Designing a minibinder against a DUF1569 domain-containing protein

A tryptophan on a loop marks the binding site of this target, a DUF1569 domain-containing protein from Flavobacteriaceae. The site also presents phenylalanines, other nonpolar side chains, lysines and glutamates.

Target sequence: MKELNDLLNNLHSEISSFHKVNLAVSSGSVGWHIAHSLKTIDQTVMACKNSNPTEYQWHFNFKRFLFLSIAKKFPRGKAKAPKIVRPEGDISPETLALSFEKVRANLKNWESLDTNVHFPHPFFGDINKKETEKFLVLHTKHHWMIIKDILK

Starting binder, a helical design of 69 residues: VDLVKFLAQLNYDDLTPEQKKRLQRYGRLFAEFDFDAESDPEGRRRYIRLYADFSRWLQRVKKELEAAR

Modelled complex:
């Protein structure tokens, strides 16, 4: 989780740039990418906490293997974010700050969770604690890199 | 060899049952691998060997699929 925390600090450092947009890079603002990243982490962690670890069974998933194990990056502009992880309501420095507080609080107990906590990813299927960590790092890094390109 | 590009273009259903089983075994091995390799030099060497072995195997699969056309 150290890498995810470093990425969260990077996102936090750009809250004041929340309004900036660069349509050559993305249709989303810096603030949108921050909010989307935080919502994805929050929803994913909560789904894992609510899962029953005894129900987890590992199954091979080709796209999960390709993106999480081999390529270790996501392509840009290939898919829309699922509705559940799209930001809702106003995006402002104040709402972003509250979202950071929520995400950090929800991550406090992550390391103590059972190794077989899991969540159903719409693209990758059920992924356990370790694969979820890989997903969150790659997904957050993906949006951080987009933010950096917006701000160039 | 562009491993990522070939793998992305691969149709899983075109693989033989043996090739599918072996790919699934690689999938489990990579999924269980811990990325904290800086604190575990032996783990890093294991990862490098796993990746090299997978790459060689995938090259053979590519040749076999091309020969079957």
């Amino acid at each position: 989780m150290k890498e995810l925390n470093d990425l969260l600090n990077n996102l936090h450092s750009e809250i004041s740039s929340f309004h900036k947009v660069n349509l050559a890079v993305s249709s989303g603002s810096v603030g949108w990418h921050i909010a989307h990243s935080l919502k994805t982490i929050d929803q994913t962690v909560m789904a894992c906490k609510n899962s029953n670890p005894t129900e987890y069974q590992w199954h091979f998933n080709f796209k999960r293997f390709l993106f999480l194990s081999i390529a270790k990056k996501f392509p840009r502009g290939k898919a829309k974010a699922p509705k559940i992880v799209r930001p809702e309501g106003d995006i402002s420095p104040e709402t972003l700050a509250l979202s950071f507080e929520k995400v950090r609080a929800n991550l406090k107990n992550w390391e103590s969770l059972d190794t077989n906590v899991h969540f159903p990813h719409p693209f990758f299927g059920d992924i356990n604690k370790k694969e979820t960590e890989k997903f969150l790092v790659l997904h957050t890094k993906h949006h951080w890199m987009i933010i950096k390109d917006i701000l160039k | 060899v562009d491993l990522v590009k070939f793998l992305a273009q691969l149709n899983y259903d075109d693989l033989t049952p043996e090739q599918k089983k072996r790919l699934q075994r690689y999938g489990r091995l990579f999924a269980e691998f811990d990325f904290d390799a800086e604190s575990d030099p032996e783990g890093r060497r294991r990862y490098i060997r796993l990746y090299a072995d997978f790459s060689r195997w995938l090259q053979r699969v590519k040749k076999e699929l091309e020969a079957a056309r």

All structures and effects here come from computational prediction, and real binding may differ. Each candidate changes the parent sequence, meaning the best design so far, and its substitutions are carried forward only where stated. Residues belong to the binder unless marked as the target's.

Problem 1. What do Glu32Trp and Phe33Tyr do where helix 2 runs into a loop?

Solution. Predicted affinity is essentially unchanged. Backbone hydrogen bonds to target Lys130 and Lys134 disappear, along with packing by Phe35. A new salt bridge from Asp34 to target Lys130 may compensate.

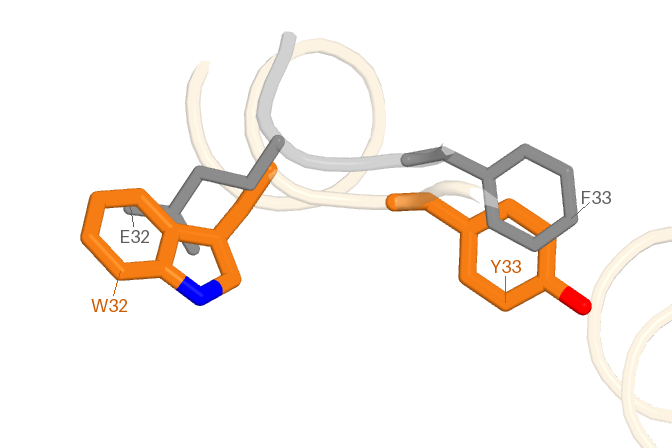
Glu32Trp and Phe33Tyr, with old side chains gray and new ones orange; target residues, blue in the close-ups, are too distant to appear here. In every panel, a dashed line is a polar contact in that particular model; the text follows the consensus of the predictions, so the two can differ.

Problem 2. How do Tyr26Lys in helix 2 and Phe54Val in helix 3 fare?

Solution. The calculation strongly disfavors them and finds no reliable binding arrangement. Phe54 lay against target Phe65 and Ile70, while Tyr26 grazed that phenylalanine. Either added charge or lost bulk could upset this nonpolar patch.

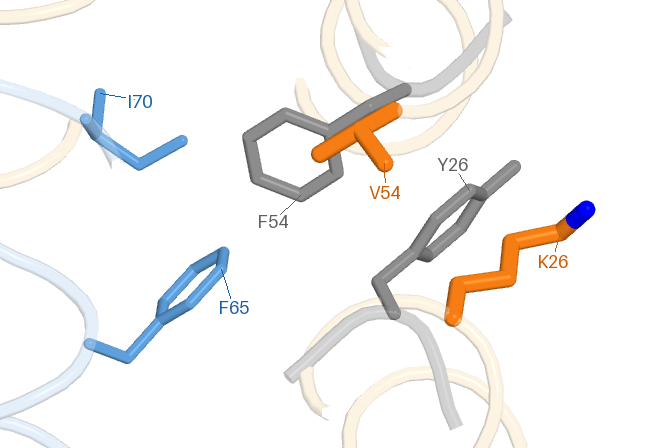
Tyr26Lys and Phe54Val overlaid on the parent's pose, with target Phe65 and Ile70.

Problem 3. What follows from Tyr12Asp in a loop and Arg28Gln in helix 2?

Solution. Predicted affinity decreases sharply, and the binder's placement becomes uncertain. Tyr12 covered target Phe60, and Arg28 lay along target Trp58. Shorter polar side chains probably cover these rings poorly.

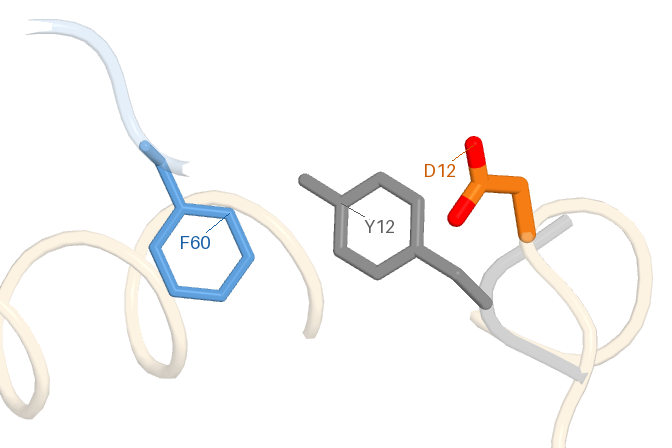
Tyr12Asp overlaid on the parent's pose, beside target Phe60.

Problem 4. What is expected of Ala8Lys in helix 1 with Tyr47Glu in helix 3?

Solution. The pair is predicted to diminish binding. Ala8 brushed target Leu66, and Tyr47 hydrogen-bonded to target Lys72. Without a dependable model of the new complex, neither substitution can be singled out.

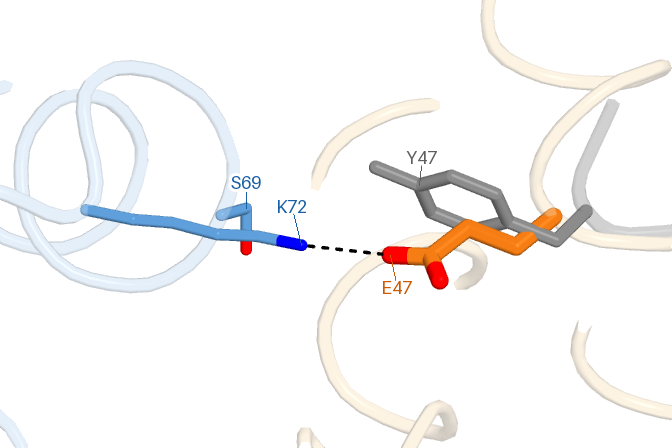
Tyr47Glu with target Ser69 and Lys72.

Problem 5. How does the binder respond to Leu7Tyr in helix 1 and Gln24Ile in helix 2?

Solution. Predicted affinity decreases greatly, leaving no well-defined complex. Leu7 nestled among target Phe62, Leu66 and Ile70, where a larger, polar-tipped ring may not fit. The change to Gln24, which rested on target Phe60, could also contribute.

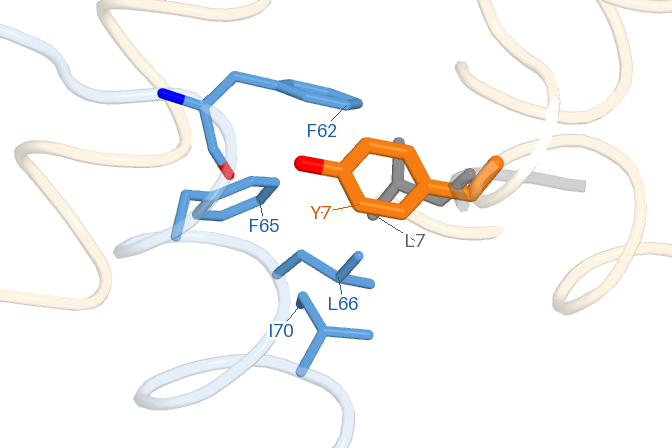
Leu7Tyr overlaid on the parent's pose, among target Phe62, Phe65, Leu66 and Ile70.

Problem 6. What about Leu7Asp with the loop substitution Asp34Thr?

Solution. This candidate is strongly disfavored by the calculation and cannot be placed reliably. Asp34 only skimmed target Lys130, so the likelier cause is a charge in Leu7's nonpolar niche, where aspartate would shed water without gaining a partner.

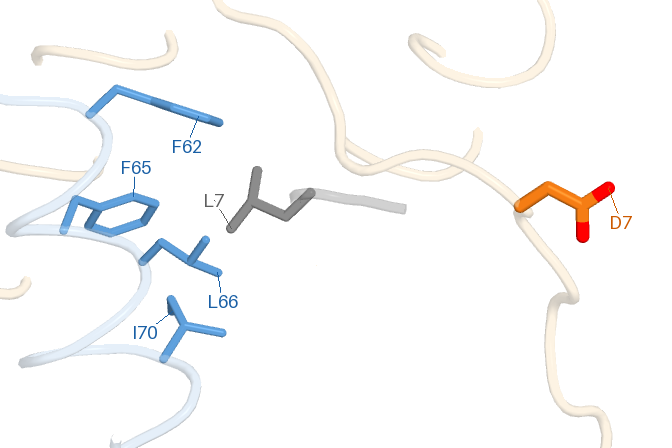
Leu7Asp overlaid on the parent's pose, among target Phe62, Phe65, Leu66 and Ile70.

Problem 7. What happens with Leu7Val and, in helix 2, Ala31Gln?

Solution. Predicted affinity decreases. The shorter valine reaches target Phe62 and Leu66 but loses Ile70. Gln31 gains hydrogen bonds to target Trp58 and Glu131, yet the backbone bonds from positions 31 to 33 to target Lys130 and Lys134 vanish. The new bonds apparently fail to repay these losses.

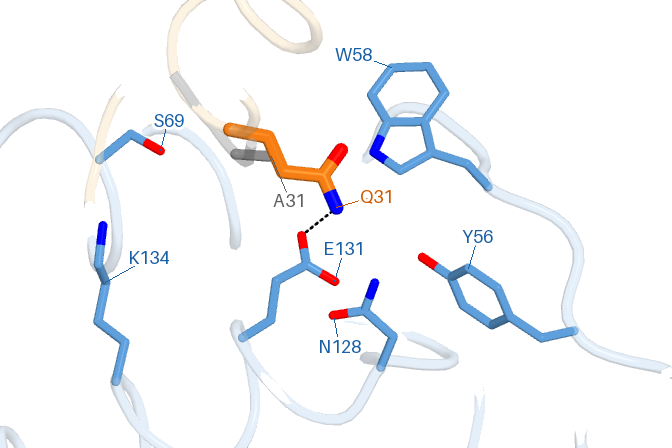
Ala31Gln with target residues including Trp58, Glu131 and Lys134.

Problem 8. How do the loop substitution Ser39Arg and Phe54Leu in helix 3 fare?

Solution. They are predicted to boost binding, and both enter the parent sequence. Leu54 meets target Phe65 and Ile70 more lightly than phenylalanine did, and Tyr47 gains a hydrogen bond to the backbone of target Ser69. However, Arg39, Asp34 and Asp36 approach like charges at target Lys2, Glu133 and Glu3, respectively, so the contacts do not readily explain the gain.

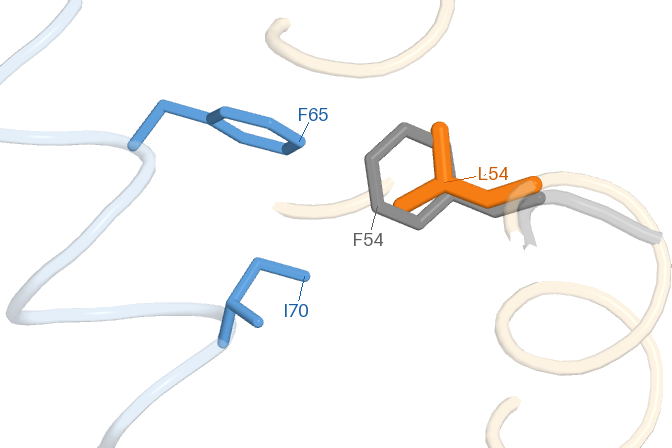
Phe54Leu with target Phe65 and Ile70.

Problem 9. What does Leu54Gly do alone?

Solution. Predicted affinity decreases steeply, with no trustworthy placement. Glycine removes the light contact with target Phe65 and Ile70, and its flexibility may also destabilize helix 3.

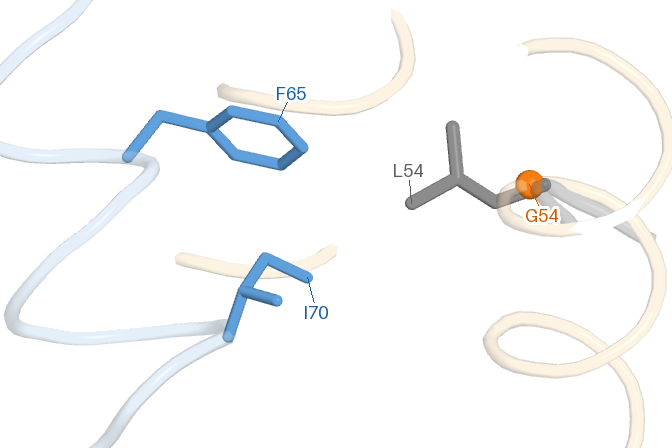
Leu54Gly overlaid on the parent's pose, with target Phe65 and Ile70.

Problem 10. What comes of Val4Tyr in helix 1 and Leu10Tyr in the following loop?

Solution. The calculation heavily disfavors them and leaves the complex uncertain. Val4 sat against target Ile70 and Ala71, and Leu10 against target Phe62. Tyrosine may be too bulky at either spot.

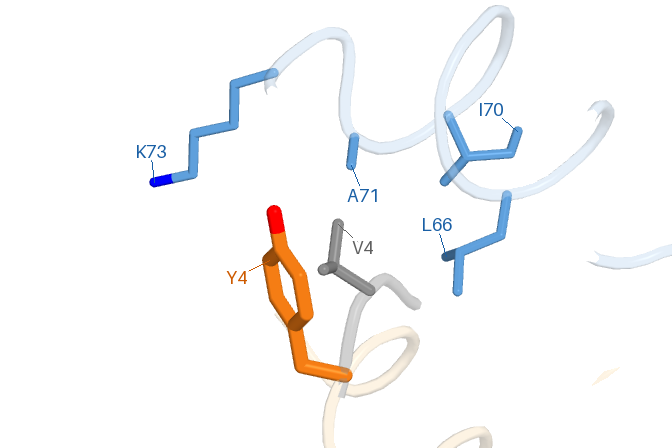
Val4Tyr overlaid on the parent's pose, near target Leu66, Ile70, Ala71 and Lys73.

Problem 11. How do Leu3Tyr in helix 1 and Arg39Asp affect the design?

Solution. They are predicted to diminish binding greatly. Tyr3 loses leucine's slight contact with target Ile70, and Val4 leaves that residue too. Asp39, replacing an arginine near target Lys2, finds no lasting partner. Disturbed helix 1 packing is a plausible cause.

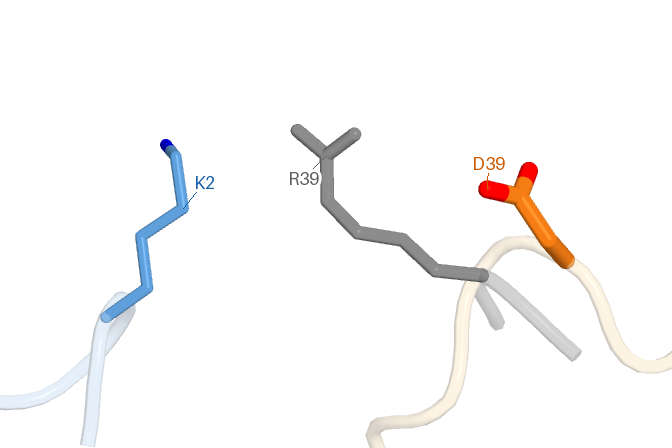
Arg39Asp with target Lys2.

Problem 12. What is the effect of Gly27Ile in helix 2?

Solution. It is strongly disfavored by the calculation, which yields no convincing complex. Gly27 lay just within reach of target Trp58, Phe60 and Phe65. A branched side chain probably crowds these rings and holds the helix away.

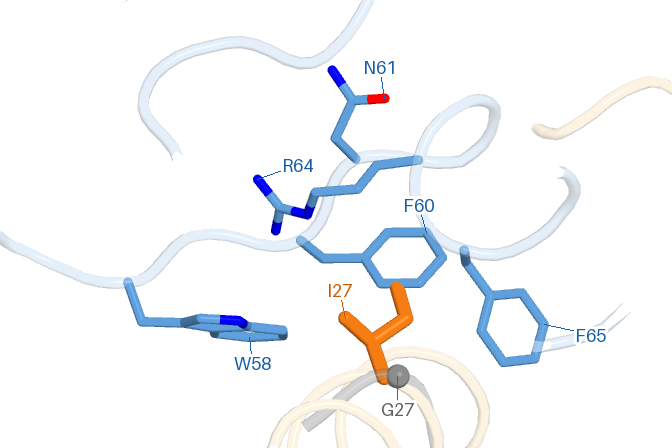
Gly27Ile overlaid on the parent's pose, with target residues including Trp58, Phe60 and Phe65.

Problem 13. What does Tyr47Glu do by itself?

Solution. Predicted affinity increases, and Glu47 joins the parent sequence. Tyrosine leaned on target Lys72 and bonded to the backbone of target Ser69; glutamate instead forms a salt bridge with that lysine. Arg39 also pairs with target Glu133. Candidate 4's decline may therefore reflect Ala8Lys or its different parent.

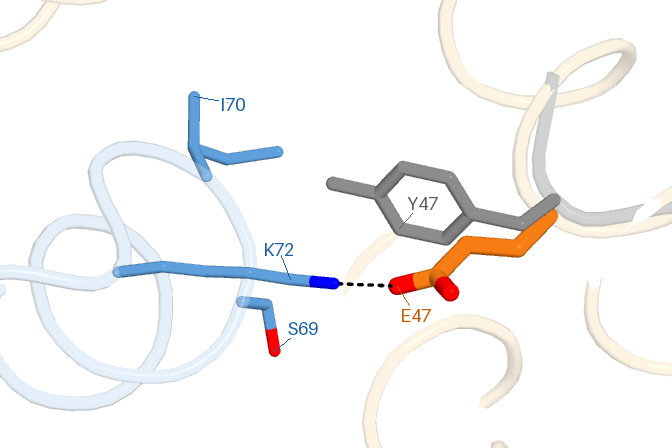
Tyr47Glu with target Ser69, Ile70 and Lys72.

Problem 14. How do the loop substitutions Tyr12Phe and Phe33Glu fare?

Solution. Predicted affinity decreases sharply. Phe12 still covers target Phe60, but Glu33 loses the backbone hydrogen bond to target Lys134, and Glu32 loses its own to target Lys130. Although Asp34 gains a salt bridge there, disruption around position 33 seems the likelier cause.

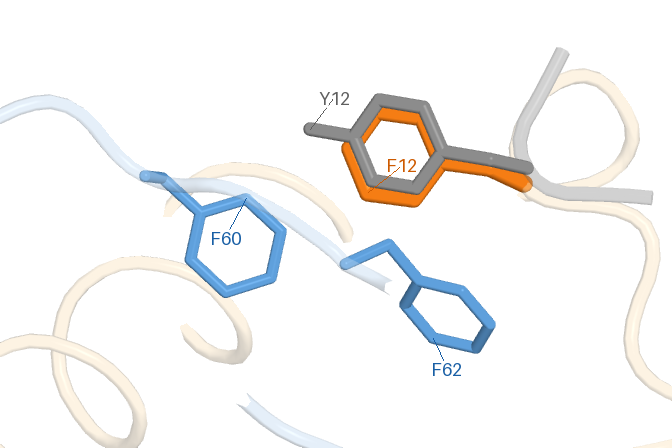
Tyr12Phe with target Phe60 and Phe62.

Problem 15. What follows from Leu10Ala and Asp34Asn, both in loops?

Solution. The pair is predicted to diminish binding. Alanine no longer reaches target Phe62, and packing on target Phe65 and Ile70 thins elsewhere. Asn34 removes a negative charge near target Glu133, but any relief appears insufficient.

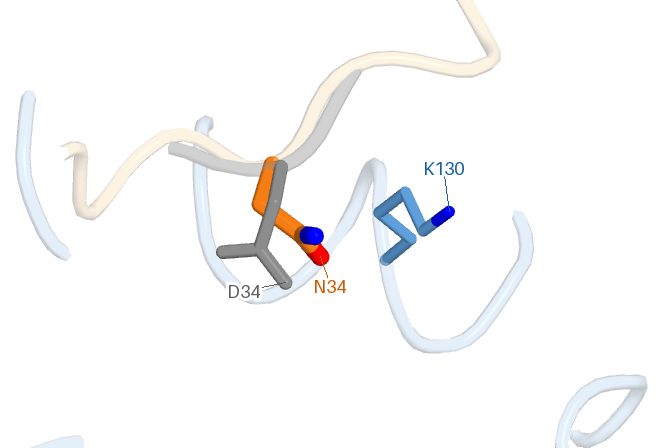
Asp34Asn with target Lys130.

Problem 16. What is expected of Arg39Ala with Tyr51Leu in helix 3?

Solution. The calculation rates them about level with the parent sequence, which stays. Salt bridges to target Glu111 and Glu133 go, and contact with target Ile70 lightens, while Asp34 pairs with target Lys130. The lost contacts may be minor, or offset by that pairing.

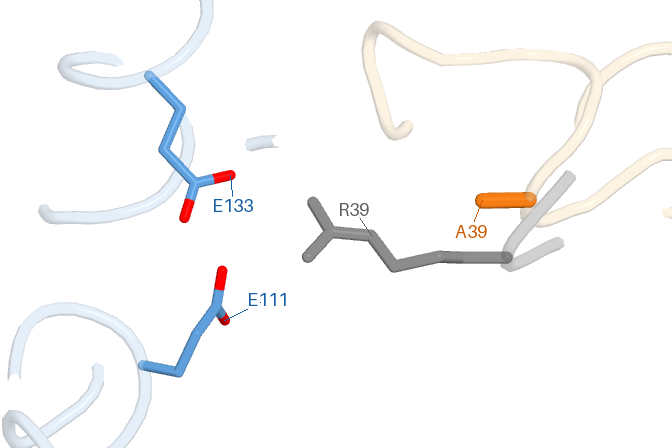
Arg39Ala with target Glu111 and Glu133.

Problem 17. What happens with Leu23Met in helix 2 and Phe35Ala in the following loop?

Solution. They are favored by the calculation, and both are kept. Met23 retains target Phe60 and Phe65 but loses Phe62. Phe35 contacted target Glu3, Lys134, Val137 and Leu138, whereas alanine sits against target Glu133 and Lys134. A smaller residue may let the loop settle, though the contacts offer no clear explanation.

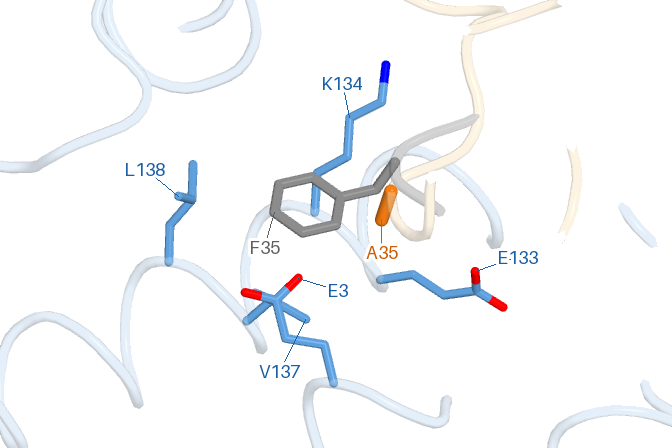
Phe35Ala with target Glu3, Glu133, Lys134, Val137 and Leu138.

Problem 18. How do Gln24Met and Ala31Ile, both in helix 2, fare?

Solution. Predicted affinity decreases greatly. Met24 keeps glutamine's contact with target Phe60. Ile31 still meets target Trp58 but loses target Glu131, and backbone hydrogen bonds from positions 30 to 33 to target Lys130 and Lys134 break. Extra bulk at position 31 probably displaces this segment, outweighing new salt bridges from Asp34.

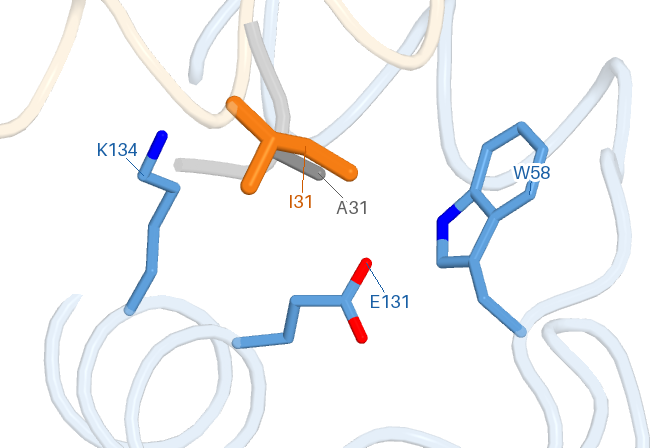
Ala31Ile with target Trp58, Glu131 and Lys134.

Problem 19. What do Val1Phe at the amino terminus and Leu54Val do?

Solution. They are predicted to boost binding and are carried forward. Position 1 has no lasting target contact before or after, and Val54 only grazes target Phe65 and Ile70, where leucine rested on Ile70. The benefit may be indirect: Leu3 now lies against target Ile70 and Met23 reaches target Phe62, although Ala31 loses its backbone bond to target Lys134. Valine's acceptance here casts suspicion on Tyr26Lys in candidate 2, albeit with a different parent.

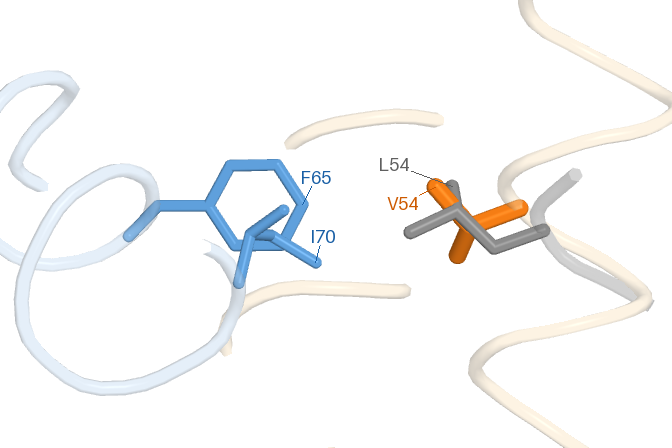
Leu54Val with target Phe65 and Ile70.

Candidate 19 is the best overall, with a confidently modelled interface and predicted binding far better than the start's. It carries Val1Phe, Leu23Met, Phe35Ala, Ser39Arg, Tyr47Glu and Phe54Val.

Final sequence: FDLVKFLAQLNYDDLTPEQKKRMQRYGRLFAEFDADAERDPEGRRREIRLYADVSRWLQRVKKELEAAR

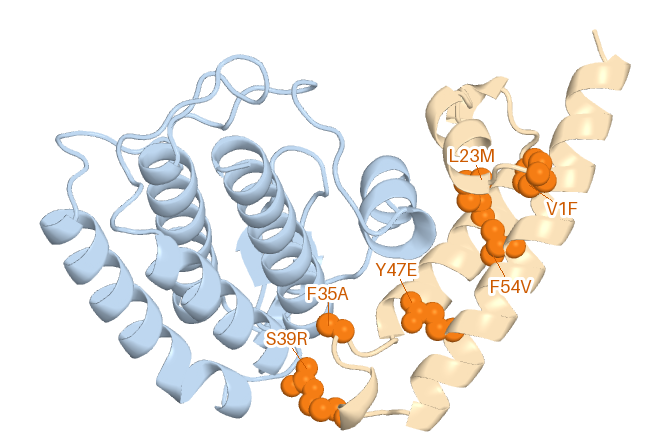
The final complex, with the target pale blue, the binder pale orange and side chains differing from the start as orange spheres.

The predictions favor close, largely nonpolar coverage of target Trp58, Phe60, Phe62, Phe65, Leu66 and Ile70. Medium-sized aliphatic residues suit binder positions 3, 4, 7 and 10, joined by methionine or leucine at 23, rings at 12, 26 and 30, and the long side chains of Gln24 and Arg28. Position 54 accepts several nonpolar side chains, but glycine is disfavored there.

They also favor glycine at 27 and alanine at 31, probably allowing a close approach while the backbone of positions 30, 32 and 33 bonds to target Lys130 and Lys134. Glutamate at 47, facing target Lys72, is the best-supported charge pairing. The changes to avoid, mostly inferred from paired substitutions, are charges or oversized rings in the nonpolar patch, bulk at 27 or 31, and new side-chain bonds gained at the expense of those backbone hydrogen bonds.